The target was archaeal Rpo11, a subunit of DNA-directed RNA polymerase.

Target sequence: MPVKLLKNEGSELRLRLIGEDHTTLQLFRSRLNANPKVEYANYFTGHPDLDEPELFVRVKKGAKADKIVQDLCADIAKEFAGLAN

Starting nanobody, numbered sequentially along the chain: QVQLVESGGGLVQPGGSLRLSCAASGFTISRAMMSWVRQAPGEGFEWVSSILFAGFTADGDSAKGRFTTSRDDAKNTLYLQMSNLQPEDTGVYYCATIAVRGNRVAPGSWGQGTQVTVSS

Predicted complex (target, then binder):
């Protein structure tokens, strides 16, 4: 997946995600904003013809935004694993 | 018509290595969340490893420290690099997509599997 790291500074993470669709971005936004350590998460697609989606995550002091996204990915994988078994 | 075809399985001695391939067609692998699962004879499916949003990976307990999931977007192919294989790793290895259904995930497409046998 073409991913461009725009910012990873402890409590903030910004990623540019070439080719990512709204369905996956909506899932991640919803799950991130439900996390009590997340202050704000959203994505932005910009101009439909020119821009690539960007995910923004800001977390509370003492937490790391990249770790929270990694943990969400692990949770999604385990959710899948429970369905496959 | 989504299709997943696993290959690269075979017979290997304990401690050996294998790289499995999952060739994808009918969709772009760089846009998909995907998993490796395996099934030993007479057992249920066991999750091995996944590649997820933004290329993050997650590994099951049996895979940690030994297996690495990766992909080659130009070849539209998912890989599982396995090392230090042991007899308990014997089984059929499948790749599958992780589908997003609303605010949930579900099993997507599956391949037919490739046999891995670890025996001296």
């Amino acid at each position: 997946m073409p991913v461009k790291l725009l910012k990873n500074e402890g409590s903030e993470l910004r990623l540019r995600l070439i080719g990512e669709d709204h369905t996956t971005l909506q899932l991640f936004r919803s799950r991130l904003n439900a996390n009590p350590k997340v202050e704000y998460a959203n994505y932005f697609t910009g101009h439909p013809d020119l821009d690539e989606p960007e995910l923004f995550v800001r977390v509370k002091k003492g937490a790391k935004a990249d770790k929270i996204v990694q943990d969400l990915c692990a949770d999604i994988a385990k959710e899948f694993a429970g369905l496959a078994n | 018509q989504v299709q997943l075809v696993e290959s690269g399985g075979g017979l290997v001695q304990p401690g050996g290595s294998l790289r499995l391939s999952c060739a994808a067609s009918g969709f772009t692998i760089s846009r998909a969340m995907m998993s490796w699962v395996r099934q030993a004879p007479g057992e249920g499916f066991e999750w091995v490893s996944s590649i997820l949003f933004a290329g993050f990976t997650a590994d099951g307990d049996s895979a940690k420290g030994r297996f690495t999931t990766s992909r080659d977007d130009a070849k539209n192919t998912l890989y599982l690099q396995m090392s230090n294989l042991q007899p308990e790793d014997t089984g059929v290895y499948y790749c599958a997509t992780i589908a997003v259904r609303g605010n949930r995930v579900a099993p997507g497409s599956w391949g037919q599997g490739t046999q891995v046998t670890v025996s001296s």

All the structures and binding outcomes here were computed, and none was checked by experiment.

We began with two mutations in the binder, S30V and L52D. S30, in CDR1, lay against the target's M1 and P2, and L52, in CDR2, against its helical residues C73 and A77. Predicted binding strength was far lower than for the starting design, which remained the running best. No reliable complex emerged, plausibly because aspartate put a charge on a nonpolar patch.

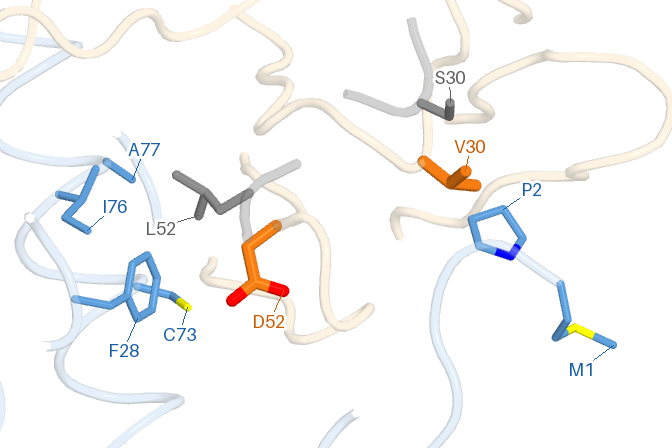
L52D and S30V near target M1, P2, C73 and A77, with old side chains gray, new ones orange and target residues blue. Throughout, dashed lines are the polar contacts of just the one model drawn; the text counts only contacts that most of the models share.

Next came A58L in CDR2 and A106H in CDR3. A58 rested on target A74, while A106 only grazed F80 and L83. Carrying both, the nanobody was predicted to be a much weaker binder than the running best. The model could not place it with confidence, so any crowding by the larger side chains remained a guess.

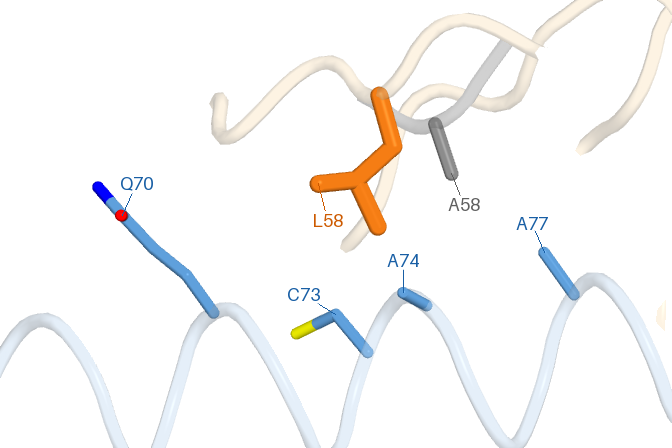
A58L beside target Q70, C73, A74 and A77.

We then tried L52F with F53M. L52 touched target C73 and A77, and its neighbor F53 reached L17, E20, T24, L25, F28 and L55. Our model suggested that the pair enhanced recognition of the target, and this became the running best. F52 added target I76, while M53 kept only L17 and F28. Elsewhere, binder A54 gained L15 and binder V105 gained I76. Fuller coverage of the helix may have outweighed the losses at 53.

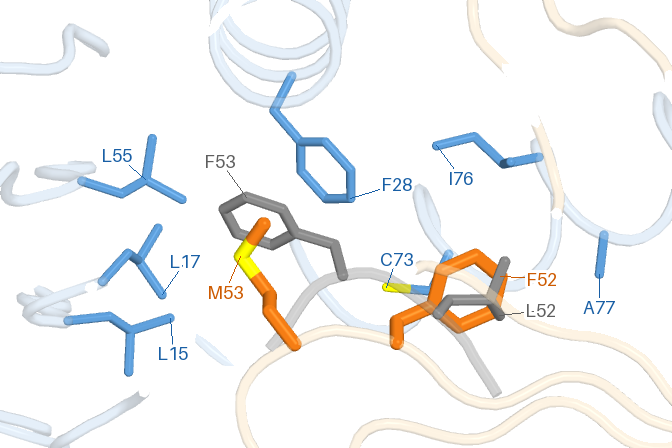
F53M and L52F among target L17, F28, C73, I76 and A77.

The following step combined F56S and I98G. F56, in CDR2, covered target V69, Q70 and C73, and I98, in CDR3, leaned on F80. In the prediction, the pair appeared to impair binding severely, and it was dropped. No credible arrangement was found, probably because two separate patches had lost hydrophobic cover at once.

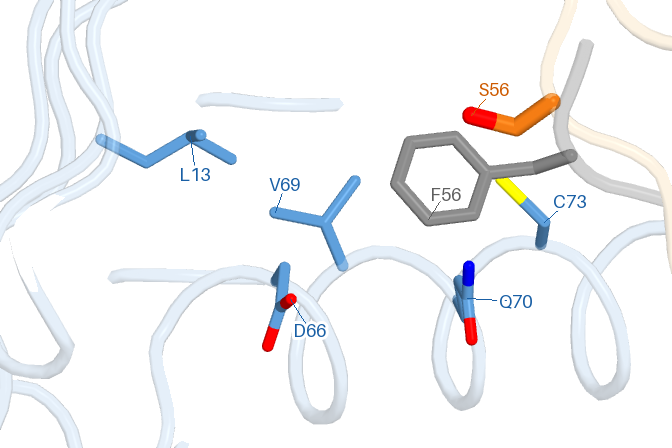
F56S near target V69, Q70 and C73.

Staying in CDR2, we made S50N and F52L. S50 brushed target A77, and F52 spanned C73, I76 and A77. Grafting these onto the running best greatly loosened its predicted grip. N50 touched A77 and hydrogen-bonded to the backbone of C73, but L52 held only C73. The binder's framework contacts also shifted, with V37 leaving F80 and W47 leaving A81. The new bond apparently could not make up for the altered packing.

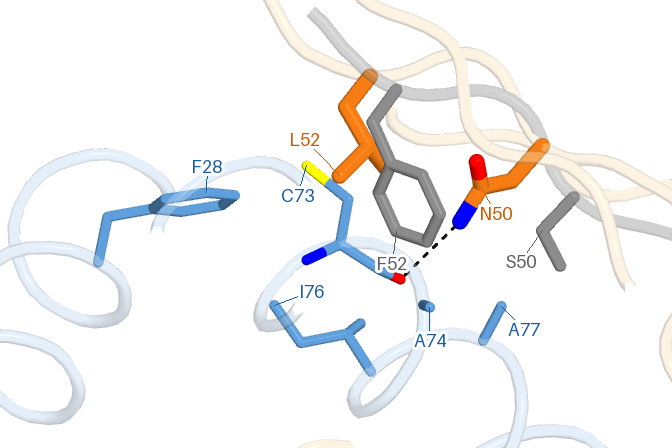
F52L and S50N facing target C73, A74, I76 and A77.

Then came M53F and V105I. M53 touched target L17 and F28, while V105, in CDR3, lay on I76, E79 and F80. Together they were predicted to favor complex formation, giving a new running best that retained F52. The restored F53 reached L15, L17, E20, F28, L55 and V69. I105 kept valine's partners, added L83 and made a backbone hydrogen bond to E79. Both side chains seemed to fill nonpolar space more completely, so either could have contributed.

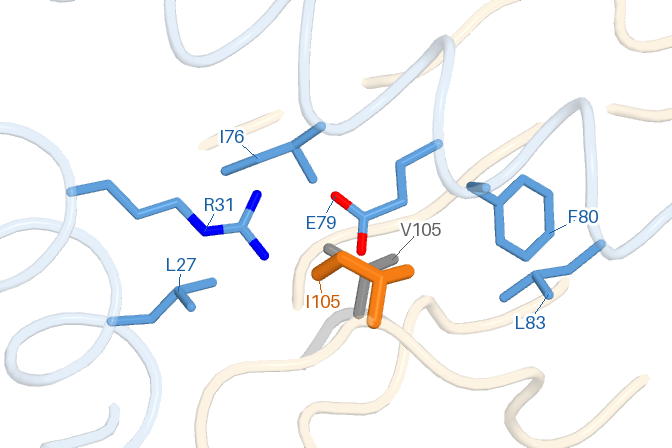
V105I beside target I76, E79, F80 and L83.

We next paired F53L with F56W. F53 sat in the largely hydrophobic pocket around target L17 and F28, and F56 lay on V69, Q70 and C73. Predicted binding strength for this variant was lower than for the running best. L53 kept only L17 and F28, W56 traded C73 for L15, and binder T57 lost its backbone hydrogen bond to Q70. The pocket was probably underfilled, and the bulky tryptophan may have nudged the loop.

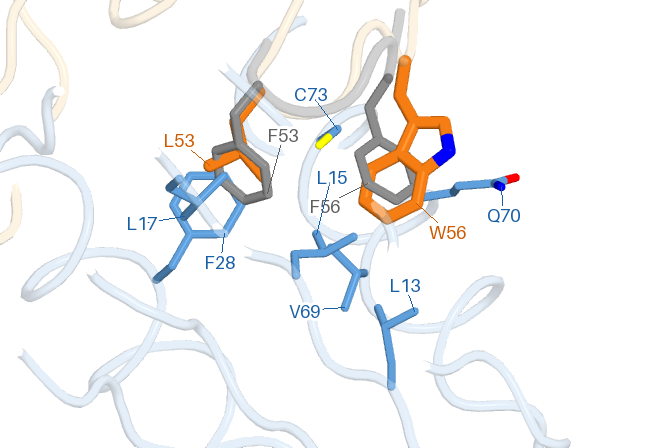
F56W and F53L among target L15, L17, F28, V69, Q70 and C73.

The next mutations were S35R in CDR1 and R104M in CDR3. S35 touched target F80, and R104 skimmed the target's R31 and E79. Carrying these, the nanobody was modelled as a far weaker binder than the running best. R35 still met F80, and M104 made only glancing contacts. However, binder V37 lost F80, P107 moved from L83 to F80, and I105 lost its bond to E79. A long, charged side chain may have disturbed this nonpolar cluster.

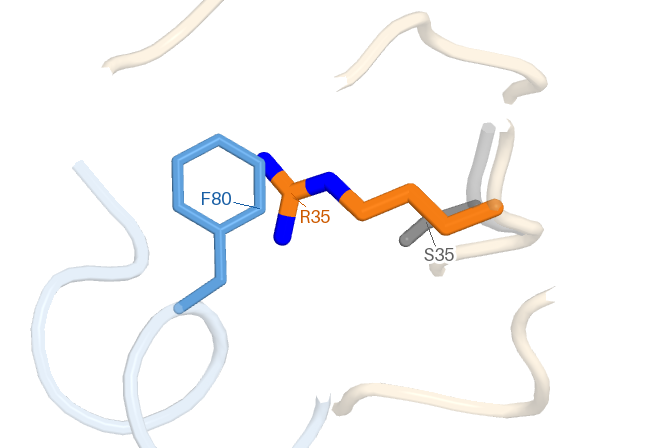
S35R next to target F80.

Another step joined F56G with A106I. F56 covered target V69, Q70 and C73, whereas A106 scarcely reached L83. Our model suggested that the combination strongly hindered recognition, so it was set aside. G56 merely brushed Q70, and I106 gained nothing. Losing the ring seemed the likelier cause, since glycine has no side chain to cover the helix.

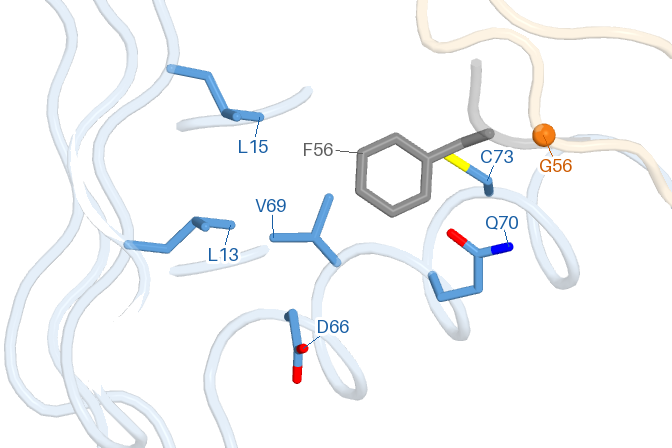
F56G near target V69, Q70 and C73.

We then made F53K and I105R. F53 filled the pocket around target L17 and F28, and I105 lay along I76, E79, F80 and L83. These mutations appeared to impair predicted binding badly, and the running best stood. The model found no dependable way to seat the variant. Although the target's acidic E20 and E79 were nearby, both sites were mainly nonpolar, and burying charges there was probably costly.

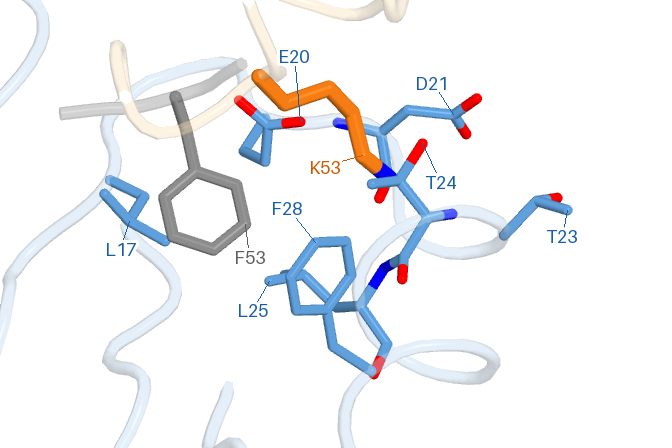
F53K, with the variant laid onto the earlier design's pose, near target L17, E20, T24 and F28.

S50G and F56L followed. S50 had a marginal contact with target A77, and F56 rested on V69, Q70 and C73. Grafting them onto the running best loosened its modelled grip. G50 had no stable partner, and L56 only grazed L15, V69 and C73. Despite some new framework contacts, binder W47 lost A81, F52 lost I76, and N103 lost its backbone bond to target R31. Leucine may have been a poor substitute for a broad, flat ring.

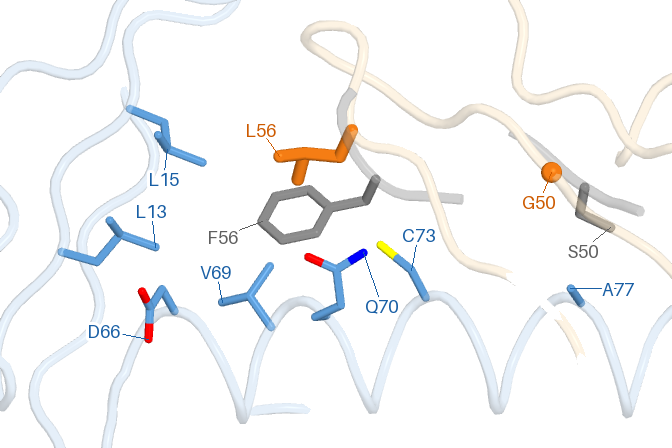
F56L and S50G near target L15, V69, C73 and A77.

Next we combined F52S and F56Y. The two rings lay along one target helix, F52 on C73, I76 and A77, and F56 on V69, Q70 and C73. The pair was predicted to disfavor complex formation heavily and was discarded. There was no trustworthy structure to inspect. Serine removed far more packing surface than tyrosine did, making it the more natural suspect.

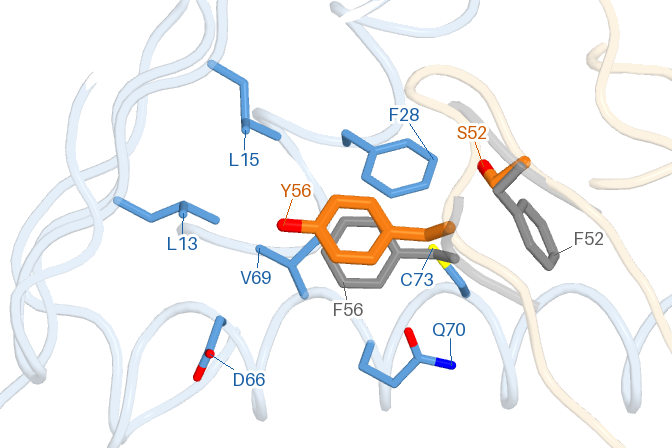
F56Y and F52S near target F28, V69, Q70 and C73.

We turned to F53P and P107K. F53 occupied the pocket around target L17 and F28, and P107, in CDR3, touched L83. Computed binding strength fell below that of the running best. K107 still met L83, but P53 retained only E20. Proline was presumably too short to reach the hydrophobic lining.

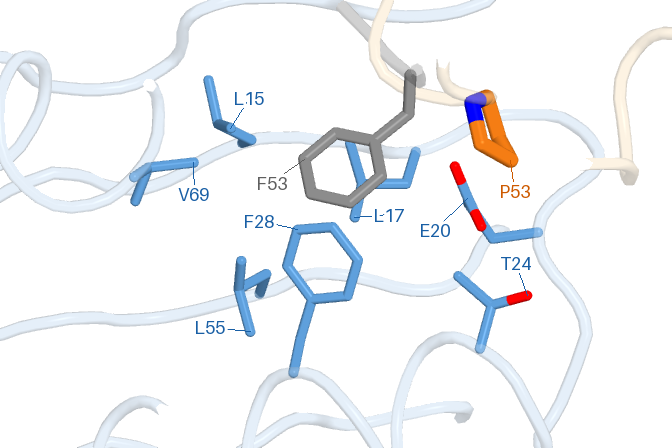
F53P with target L15, L17, E20, F28, L55 and V69.

Then we tried A58R and A96M. A58 sat on target A74, and A96, at the base of CDR3, just reached F80. With both, the nanobody was predicted to be a weaker binder than the running best. R58 added A77 and M96 settled against F80, yet binder T57 lost its backbone bond to Q70. The extra bulk may have gained contacts at the expense of fit.

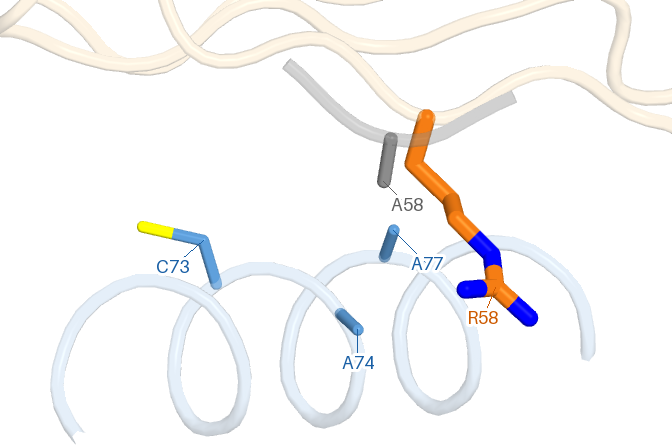
A58R facing target C73, A74 and A77.

The next step paired F56Y with I98L. F56 lay on target V69, Q70 and C73, and I98 on F80. Our model suggested that recognition was essentially unaffected, so the running best stayed. Y56 kept the ring's partners and added packing and a hydrogen bond to D66, while L98 kept F80. Both conservative swaps seemed tolerated, but the added bond brought no evident net gain.

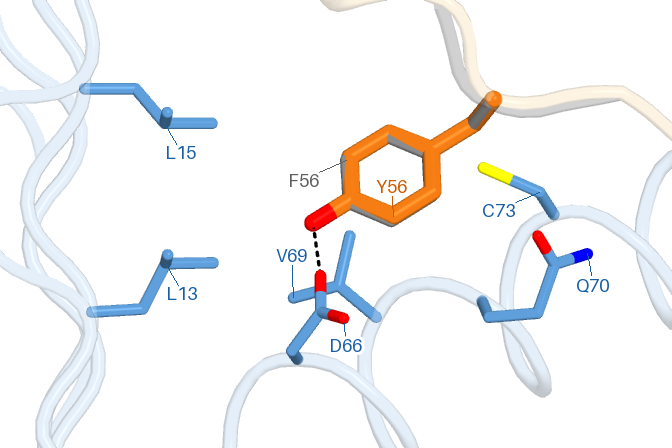
F56Y beside target D66, V69, Q70 and C73.

F56Y was also tried with P107V. F56 again started on target V69, Q70 and C73, and P107 on L83. This pair appeared to improve predicted binding, and both mutations entered the running best. Y56 kept the same partners, this time without the bond to D66, while V107 spread across F80, L83 and A84. That wider hydrophobic contact was a plausible source of the gain, although P107V was never tested alone.

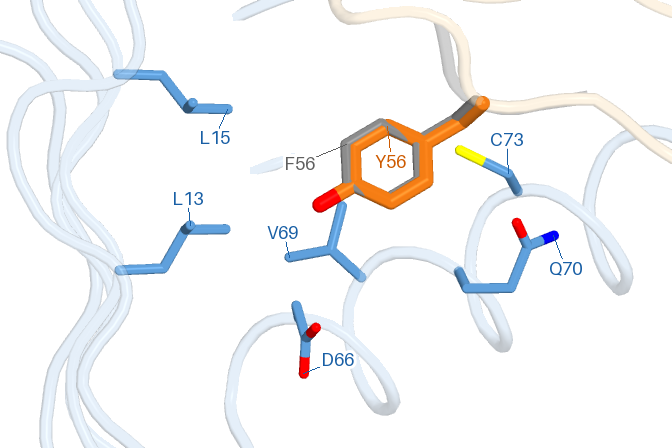
F56Y with target D66, V69, Q70 and C73.

We next made F52W and N103M. F52 covered target C73, I76 and A77, and N103, in CDR3, made a backbone hydrogen bond to the target's R31. Grafting these onto the running best sharply weakened its predicted hold. W52 added F28, while M103 lay on Q26 and L27 without that bond. Binder W47 moved off F80 and A81 onto A74, and F53 lost L15. An oversized ring, the missing bond or both may have shifted the binder.

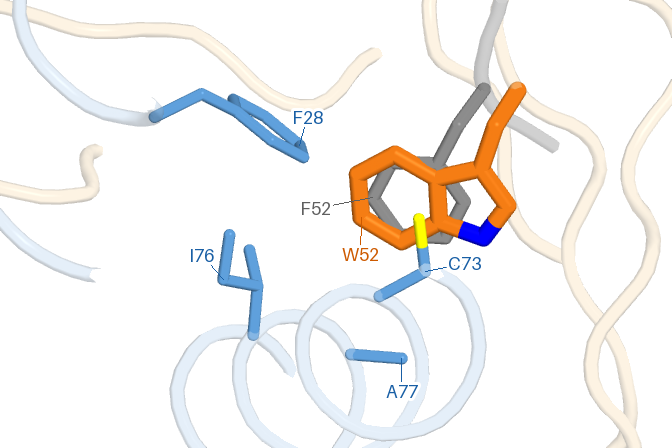
F52W among target F28, C73, I76 and A77.

R31N and A106V came next. The binder's R31, in CDR1, touched target G19 and hydrogen-bonded to its backbone, while A106 grazed F80 and L83. By prediction, the pair left complex formation about the same, and it was not kept. N31 bonded to the backbone of I18 and touched E20, V106 only brushed L83, and binder V107 lost A84. One backbone bond seemed to stand in for another.

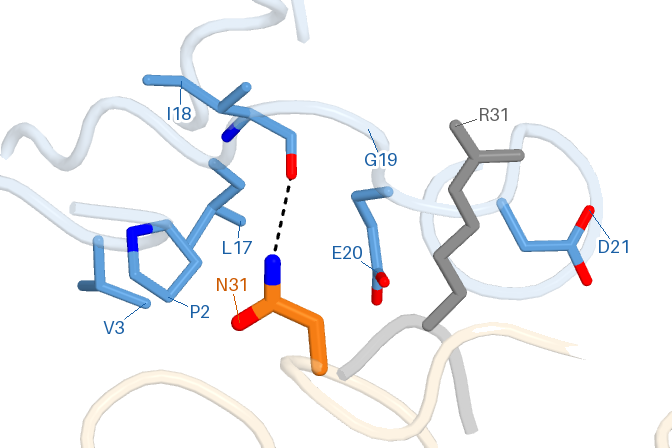
R31N near target I18, G19 and E20.

The best design overall carried L52F, F56Y, V105I and P107V. It had a confidently modelled interface and was predicted to bind far better than the starting nanobody.

Final sequence: QVQLVESGGGLVQPGGSLRLSCAASGFTISRAMMSWVRQAPGEGFEWVSSIFFAGYTADGDSAKGRFTTSRDDAKNTLYLQMSNLQPEDTGVYYCATIAVRGNRIAVGSWGQGTQVTVSS

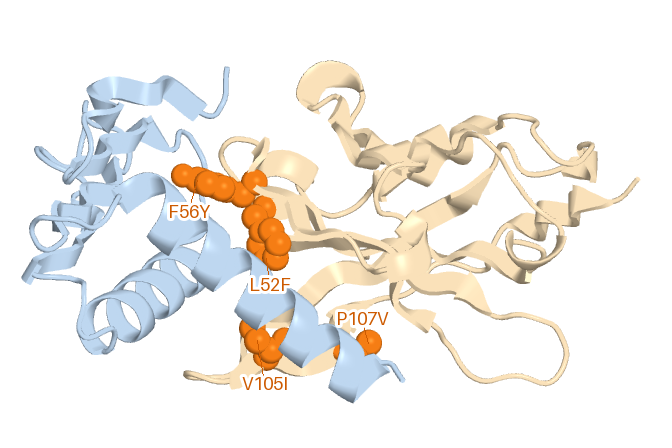
The final complex, with the target pale blue, the binder pale orange and side chains that differ from the start as orange spheres.

So what did this target want? The predictions favored close hydrophobic packing, led by three aromatic residues in the binder's CDR2. Phenylalanine suited position 52, against target C73, I76 and A77, and position 53, in the pocket around L17 and F28. Phenylalanine or tyrosine suited position 56, over V69, Q70 and C73. In CDR3, they favored aliphatic side chains around target F80 and L83: isoleucine or leucine at 98, isoleucine at 105 and valine at 107. The best design also kept framework contacts from V37 and W47, and backbone bonds from T57, N103 and I105 to target Q70, R31 and E79.

Since mutations always came in pairs, the individual preferences remained inferences. With that caveat, the predictions argued against charges on the nonpolar patches, very small residues in place of the rings, tryptophan at 52 or 56, and added bulk at 35 or 58. New contacts were favored when the existing packing and backbone bonds largely survived alongside them.